The surface that this minibinder covered on its target, a histone acetyltransferase, was built mostly from helices and loops. One helix displayed aromatic side chains beside a lysine, the loops were rich in aspartate and glutamate, and a helical stretch near the C-terminus mixed charged and nonpolar residues.

Target sequence: MTEADESVTDGSEVLADDSDPFAAPIDTVRPSQLYLNGLKLSFVTQWFDFADPSYESLPVRNVGGDWMLTDGHTRAFVAYLSGAEELQVHRDPDDLPMDVYRECLRWCDEEGVTEIADLAGRALNDEDFEEKWVERCRAFADERP

Starting binder, 63 residues: SLDEFLARRRRKKFERFIAAARERYSPEEVEEAERAYEETQPTSDRQFWAVMDLLPFVFVKFW

Predicted starting complex, target first:
């Protein structure tokens, strides 16, 4: 049960509309990155508790009518591998570099990465993830006015 | 900048982790974790996870 009207409490104006988690069908949540960091992935799968899973809701933002994941791609993918039909998500309240996120979405569309399941086979080792993804995002961000 | 955004996001993740840790670990353990983070000032996800790996807290960081 959400407590949407009571989410604004602790002296932060930016947090006025955060924290009301809801369930979204996992196949409707769009990734905003092309790859997974394989080091993170191996770490998460080693400590996964299948008997009593505790899932913090994942941050999303609405873009063009779709929910776009803004963080937590590794956790979303492990939920997918675990057979989850839905993700617990919440609107990301942070001040996001949306022009970077929109460009990341365009790159994902170009490669057919439109749902969490499409990250299958896209795990890179830590060095390659830095080079092929993080540096790519940084280069785009640095070219902006 | 993107780097400033990423650093802010890493800090928020650390703070959520610490808030959960206060419920399960001693004040001394939590203080040690906070000190390790402040001394490291991670500037990348790799450095962030290296700090988190050194902490004695064993609970699901990614769930």
């Amino acid at each position: 049960m959400t407590e949407a009207d009571e989410s604004v409490t602790d002296g932060s104006e930016v947090l006025a509309d955060d924290s009301d988690p809801f369930a979204a069908p996992i196949d409707t949540v769009r990734p905003s990155q092309l790859y997974l960091n394989g080091l993170k992935l191996s770490f998460v799968t080693q400590w996964f508790d299948f008997a009593d899973p505790s899932y913090e809701s994942l941050p999303v933002r609405n873009v063009g009518g779709d929910w776009m994941l803004t963080d937590g791609h590794t956790r979303a993918f492990v939920a997918y591998l675990s057979g989850a039909e839905e993700l617990q998500v919440h609107r990301d309240p942070d001040d996001l570099p949306m022009d970077v996120y929109r460009e990341c979405l365009r790159w994902c569309d170009e490669e057919g990465v439109t749902e969490i399941a499409d990250l299958a086979g896209r795990a890179l080792n830590d060095e390659d993830f830095e080079e092929k993804w993080v540096e790519r995002c940084r280069a785009f961000a640095d070219e902006r006015p | 900048s993107l780097d400033e955004f990423l650093a802010r996001r890493r800090r928020k993740k650390f703070e959520r982790f610490i808030a959960a840790a206060r419920e399960r670990y001693s004040p001394e353990e939590v203080e040690e974790a906070e000190r390790a983070y402040e001394e490291t000032q991670p500037t990348s996800d790799r450095q962030f996870w290296a700090v988190m790996d050194l902490l004695p807290f064993v609970f699901v960081k990614f769930w």

All structures and binding effects here were predicted by computation, not measured in a laboratory. Each mutant was made from, and compared with, the best design so far, called the reference. Substitutions always refer to the binder.

## Mutant 1

We begin with p.Arg9Lys/p.Trp63Leu. Binder Arg9 had a salt bridge to target Asp71 and hydrogen bonds to target Tyr101 and the Thr70 backbone, while Trp63 only grazed the surface.

Computed binding stayed about level, and the starting design remained the reference. Lys9 made the same contacts, suggesting that either positive side chain could serve, and Leu63 settled against target Lys40 and Val44.

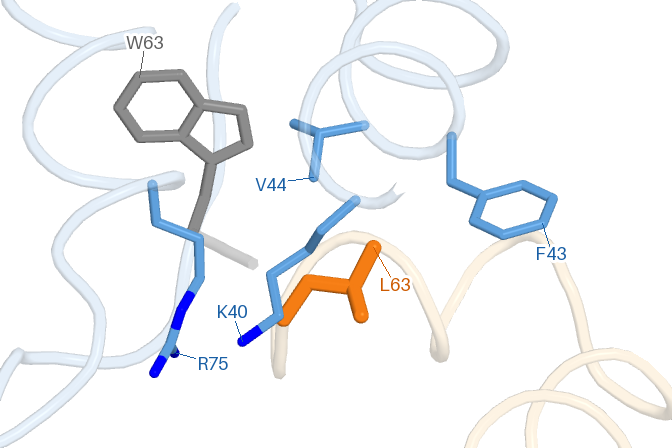
Here p.Trp63Leu is shown with the old binder laid onto the new pose, the old side chain gray, the new one orange, and target Lys40, Phe43, Val44 and Arg75 blue. The close-ups each come from a single predicted structure, whose polar contacts are dashed; only those that persist from model to model count as bonds in the text.

## Mutant 2

Next, p.Arg9Asn/p.Lys12Asn/p.Arg16Asn replaced three first-helix residues that had formed salt bridges with target Asp71, Asp94 and Glu56, respectively.

The predicted loss was large, and the binder could not be placed reliably. Removing so much positive charge opposite acidic loops was the likely cause, although the three positions need not have mattered equally.

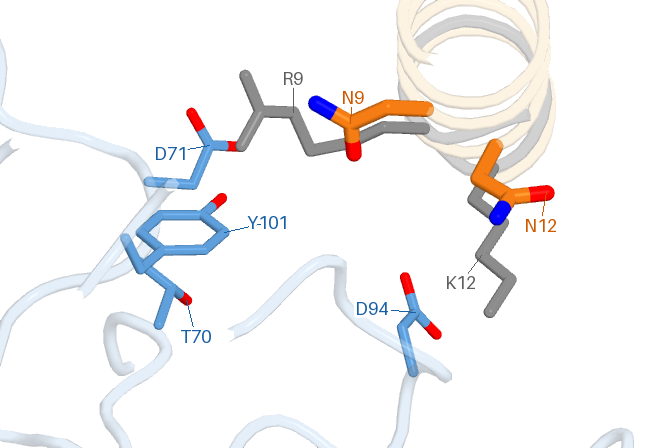
The substitutions p.Arg9Asn/p.Lys12Asn appear with target Thr70, Asp71, Asp94 and Tyr101.

## Mutant 3

In p.Arg9Glu/p.Phe59Tyr/p.Phe62Tyr, the arginine paired with target Asp71 became an acid. Binder Phe62 had rested on target Val44 and Arg75, while Phe59 had no regular partner.

This was a far poorer predicted binder, with no dependable bound arrangement. Repulsion between Glu9 and the target's aspartates seemed plausible, but the two added hydroxyls may also have contributed.

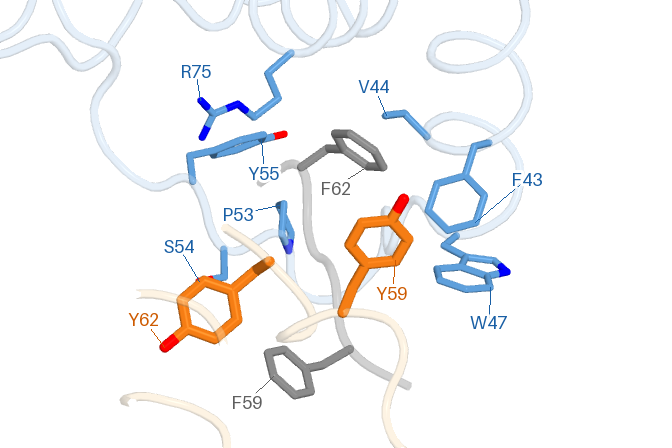
Laid onto the earlier pose, p.Phe59Tyr/p.Phe62Tyr is drawn with target residues including Phe43, Val44, Trp47 and Arg75.

## Mutant 4

Then came p.Leu6Arg/p.Trp49Val/p.Asp53Ser. Leu6 had lacked a lasting contact; on the binder's third helix, Trp49 had leaned on target Lys40, and Asp53 on target Phe43.

The modelled interaction got much stronger, and this mutant became the reference. Val49 and Ser53 kept the same partners, while binder Asp45 gained contacts with target Asn37 and Lys40, and binder Arg46 reached target Leu39. Less bulk, and no charge against the aromatic ring, may have let the helix sit closer. Arg6 lay near target Arg138, a like charge, which offered no obvious explanation for the gain.

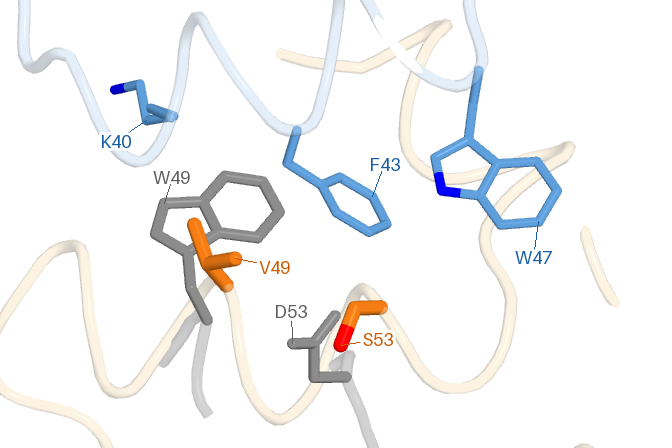
This view shows p.Trp49Val/p.Asp53Ser with target Lys40, Phe43 and Trp47.

## Mutant 5

The pair p.Phe57Pro/p.Trp63Leu removed two aromatics, which in the new reference touched target Trp47 and Lys40, respectively.

Computed binding went up, and both substitutions were carried forward. Pro57 still met target Trp47, and Leu63 lay against target Val44. Proline rings often stack well on tryptophan, and Leu63 had brought no evident gain in mutant 1, so the proline was the likelier contributor, though neither was tested alone.

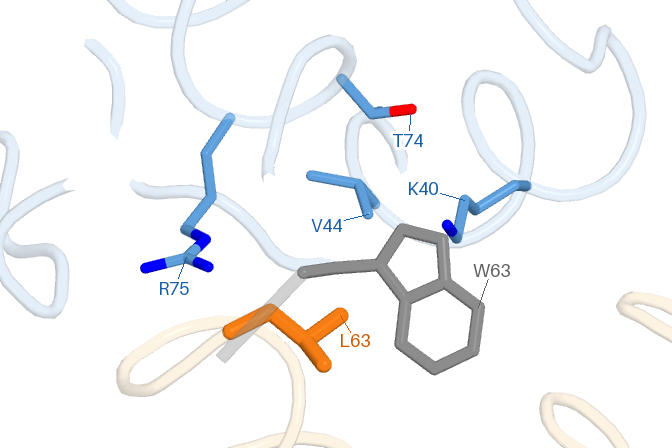
Target Lys40, Val44, Thr74 and Arg75 are drawn around p.Trp63Leu.

## Mutant 6

With p.Arg46Ala/p.Pro56Ile, the changes fell on an arginine salt-bridged to target Asp126 and a proline nestled against target Phe43 and Trp47.

The result was a predicted loss. Ala46 only brushed target Leu39 and Asp126; Ile56 kept both aromatic partners, but binder Val60 parted from target Val44. The missing salt bridge, disturbed packing or both could have been responsible.

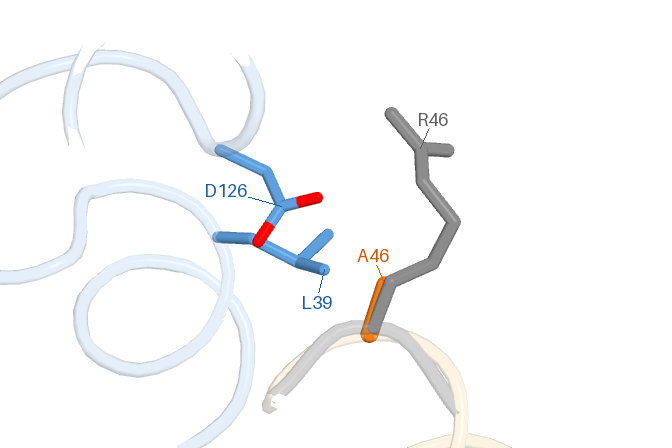
The substitution p.Arg46Ala is seen beside target Leu39 and Asp126.

## Mutant 7

Two positive residues turned hydrophobic in p.Arg6Trp/p.Lys61Leu. Arg6 had touched target Val134, close to Arg138, and Lys61 had lain against target Ser54.

The modelled interaction was essentially unchanged, so the reference stood. Trp6 covered target Val134 and Cys137, while Leu61 kept target Ser54 and made a backbone hydrogen bond to target Arg75. Some packing on target Lys40 and Phe43 disappeared, so gains and losses may have cancelled.

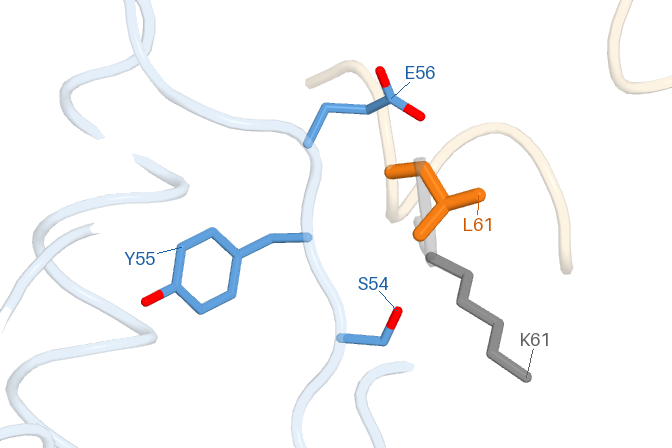
Target Ser54, Tyr55 and Glu56 accompany p.Lys61Leu.

## Mutant 8

In p.Arg6Leu/p.Lys13Asn, the arginine on target Val134 reverted to leucine, and a lysine salt-bridged to target Asp71 became neutral.

Computed binding went down. Leu6 found no stable partner, and Asn13 offered target Asp71 a hydrogen bond in place of the charge pair. Binder Arg8 and Arg9 also lost salt bridges to target Asp94 and Asp92, respectively, suggesting a looser hold along the first helix.

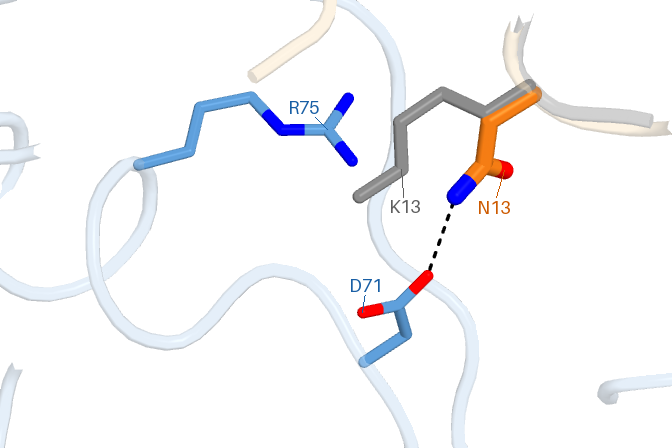
The close-up shows p.Lys13Asn with target Asp71 and Arg75.

## Mutant 9

Before p.Asp45Ile/p.Val60Met, Asp45 had hydrogen-bonded to target Asn37 and touched Lys40, while Val60 had sat against target Val44 and Trp47.

The mutant was a poorer predicted binder. Ile45 touched target Asn37, Lys40 and Phe129, but its side chain could not hydrogen-bond, and Met60 traded target Val44 for Phe48. The new nonpolar contacts apparently did not repay what was given up.

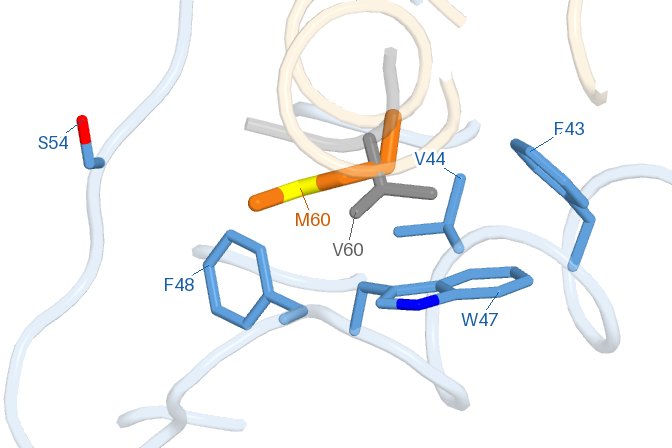
Around p.Val60Met are target Phe43, Val44, Trp47, Phe48 and Ser54.

## Mutant 10

The set p.Asp3Trp/p.Lys12Arg/p.Leu63Glu spanned the binder. Asp3 had paired with target Arg138, Lys12 with target Asp94, and Leu63 had touched target Val44.

There was no clear predicted gain or loss, and the reference was kept. Arg12 preserved its salt bridge, whereas Trp3 and Glu63 had no consistent contacts. The binder shifted, bringing its Phe17 to target Trp47 and its Asp45 into a salt bridge with target Lys40, which perhaps compensated.

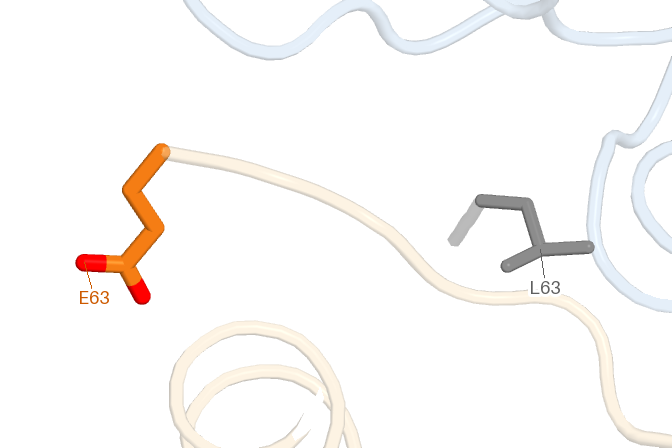
With the old binder laid onto the new pose, p.Leu63Glu has no target residue near enough to draw.

## Mutant 11

Two lysines changed in p.Lys13Ile/p.Lys61Ala: the first had bridged to target Asp71, and the second had touched target Ser54.

Computed binding fell sharply, and no trustworthy pose emerged. Because position 61 had tolerated leucine in mutant 7, suspicion fell mainly on position 13, where isoleucine could offer an aspartate neither charge nor a side-chain hydrogen bond.

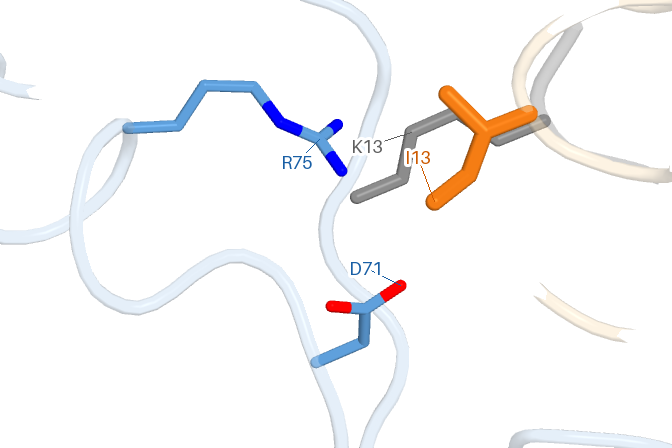
Laid onto the earlier pose, p.Lys13Ile appears with target Asp71 and Arg75.

## Mutant 12

In p.Leu2Met/p.Lys13Gln, the lysine facing target Asp71 changed along with a leucine that had rested on target Cys137 and Ala141.

The modelled interaction got far weaker. The binder adopted a different pose, with Met2 disengaged and Gln13 at target Leu81 and the Tyr80 backbone. This fitted the idea that Lys13 helped to position the binder, although the change at position 2 may have shared the blame.

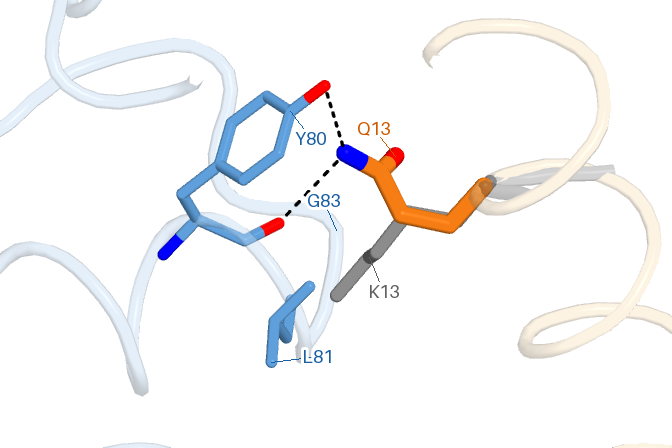
With the old binder laid onto the new pose, p.Lys13Gln is shown by target Tyr80, Leu81 and Gly83.

## Mutant 13

The pair p.Lys12Asn/p.Phe59Ala replaced a lysine salt-bridged to target Asp94 and a phenylalanine that by now touched target Phe43.

This was a far better predicted binder, and it became the reference. Asn12 made no persistent contact, so that salt bridge appeared dispensable. Ala59 still touched target Phe43, while target Lys40 gained a salt bridge from binder Asp45 and packing from binder Leu63. A smaller residue at 59 may have let the helices fit together more closely, but the two substitutions were not separated.

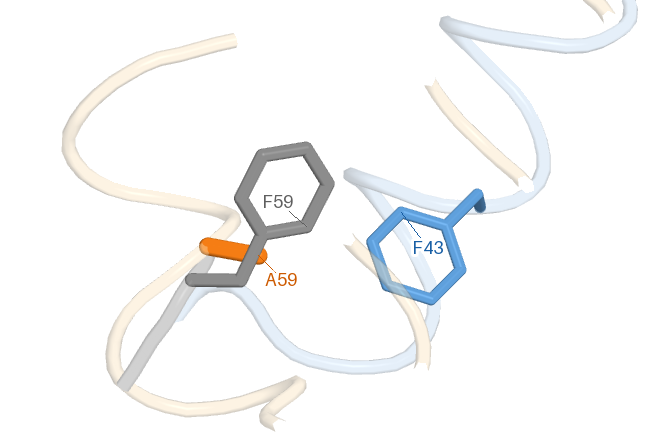
Target Phe43 is drawn next to p.Phe59Ala.

## Mutant 14

For p.Arg16Asn/p.Leu63Phe, the earlier contacts were a salt bridge from Arg16 to target Glu56 and the packing of Leu63 against target Lys40, Phe43 and Val44.

A large predicted loss followed. Asn16 no longer engaged the target, whereas Phe63 kept its neighbours and added backbone hydrogen bonding to target Arg75. The lost charge pair was the simplest explanation, though binder Val60 also left target Val44, and binder Lys61 lost a hydrogen bond to target Ser54.

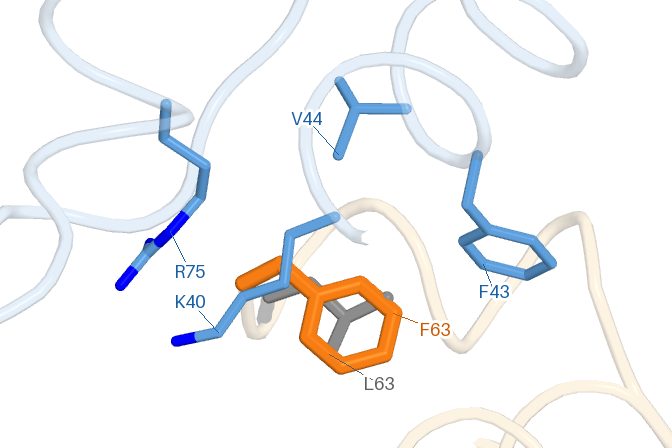
This view places p.Leu63Phe among target Lys40, Phe43, Val44 and Arg75.

## Mutant 15

Adjacent residues changed in p.Ser44Lys/p.Asp45Leu. Ser44 had scarcely reached target Glu130, while Asp45 had a hydrogen bond to target Asn37 and a salt bridge to target Lys40.

The modelled interaction got weaker. Lys44 stayed peripheral, and Leu45 touched the aspartate's partners without either polar bond. As in mutant 9, a hydrophobic side chain seemed a poor replacement for that carboxylate.

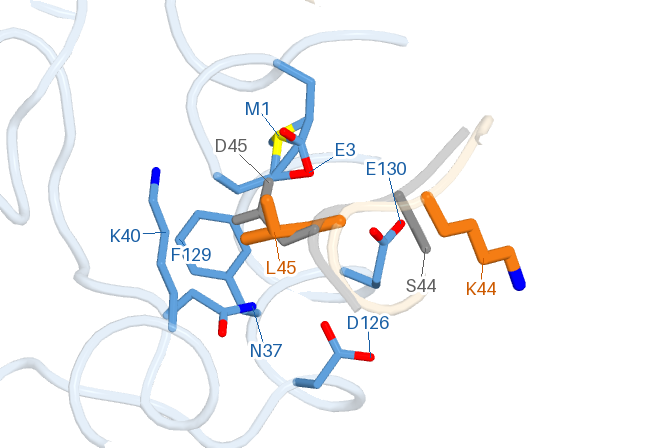
The pair p.Ser44Lys/p.Asp45Leu appears with target residues including Asn37, Lys40, Phe129 and Glu130.

## Mutant 16

In p.Arg6His/p.Ala59Leu, the outgoing arginine had lain against target Val134 and hydrogen-bonded to its backbone, and the alanine had touched target Phe43.

Computed binding went down steeply. His6 held no steady contact; Leu59 still met target Phe43, but binder Val49 came away from target Lys40. Lost reach at 6 and renewed bulk at 59 were both plausible causes.

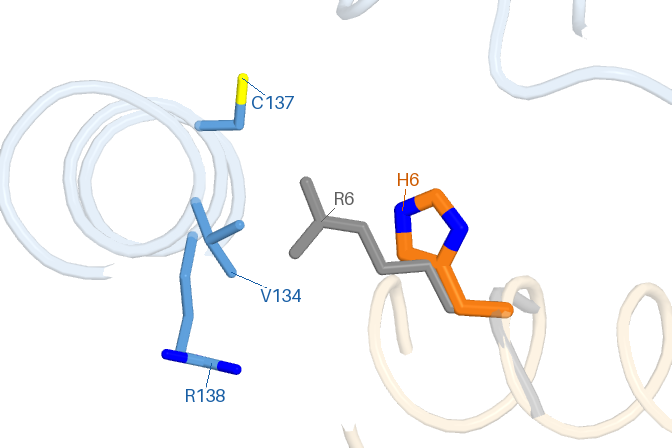
Target Val134, Cys137 and Arg138 are shown with p.Arg6His.

## What the predictions favored

The best design overall was mutant 13, a far better predicted binder than the start. It carried p.Leu6Arg/p.Lys12Asn/p.Trp49Val/p.Asp53Ser/p.Phe57Pro/p.Phe59Ala/p.Trp63Leu.

Final sequence: SLDEFRARRRRNKFERFIAAARERYSPEEVEEAERAYEETQPTSDRQFVAVMSLLPPVAVKFL

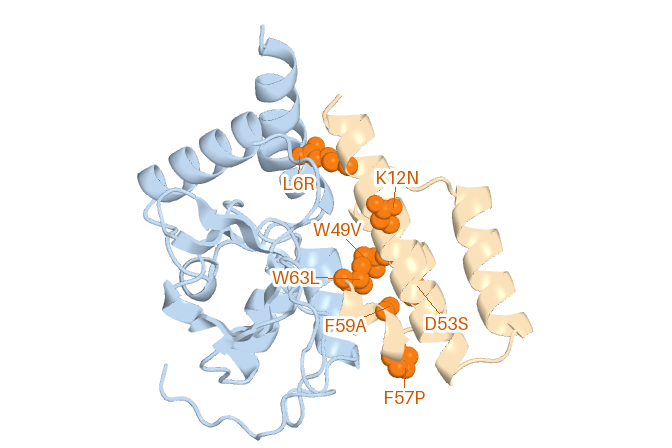
The whole final complex is shown with the target pale blue, the binder pale orange, and side chains that differ from the start as orange spheres.

Because substitutions always came in groups, the preferences at single positions remained inferences. On the binder's first helix, the predictions favored positive side chains at 9, 13 and 16, which in the final model faced target Asp92 and Asp94, Asp71, and Glu56, respectively. Position 6 did best with a residue that reached target Val134, either arginine or tryptophan, while binder Leu2 and Phe5 supplied nonpolar packing.

On the third helix, they favored aspartate at 45 for target Asn37 and Lys40, and arginine at 46 for target Asp126. Against the target helix bearing Phe43, Val44 and Trp47, they favored compact binder residues: Val49, Ser53, Pro56, Pro57, Ala59 and Val60. Binder positions 3, 12, 61 and 63 appeared more forgiving.

What the predictions argued against was removing the positive charges at 9, 13 or 16, trading the polar bonds at 45 and 46 for hydrophobic contact, and crowding the target's aromatic patch with larger side chains.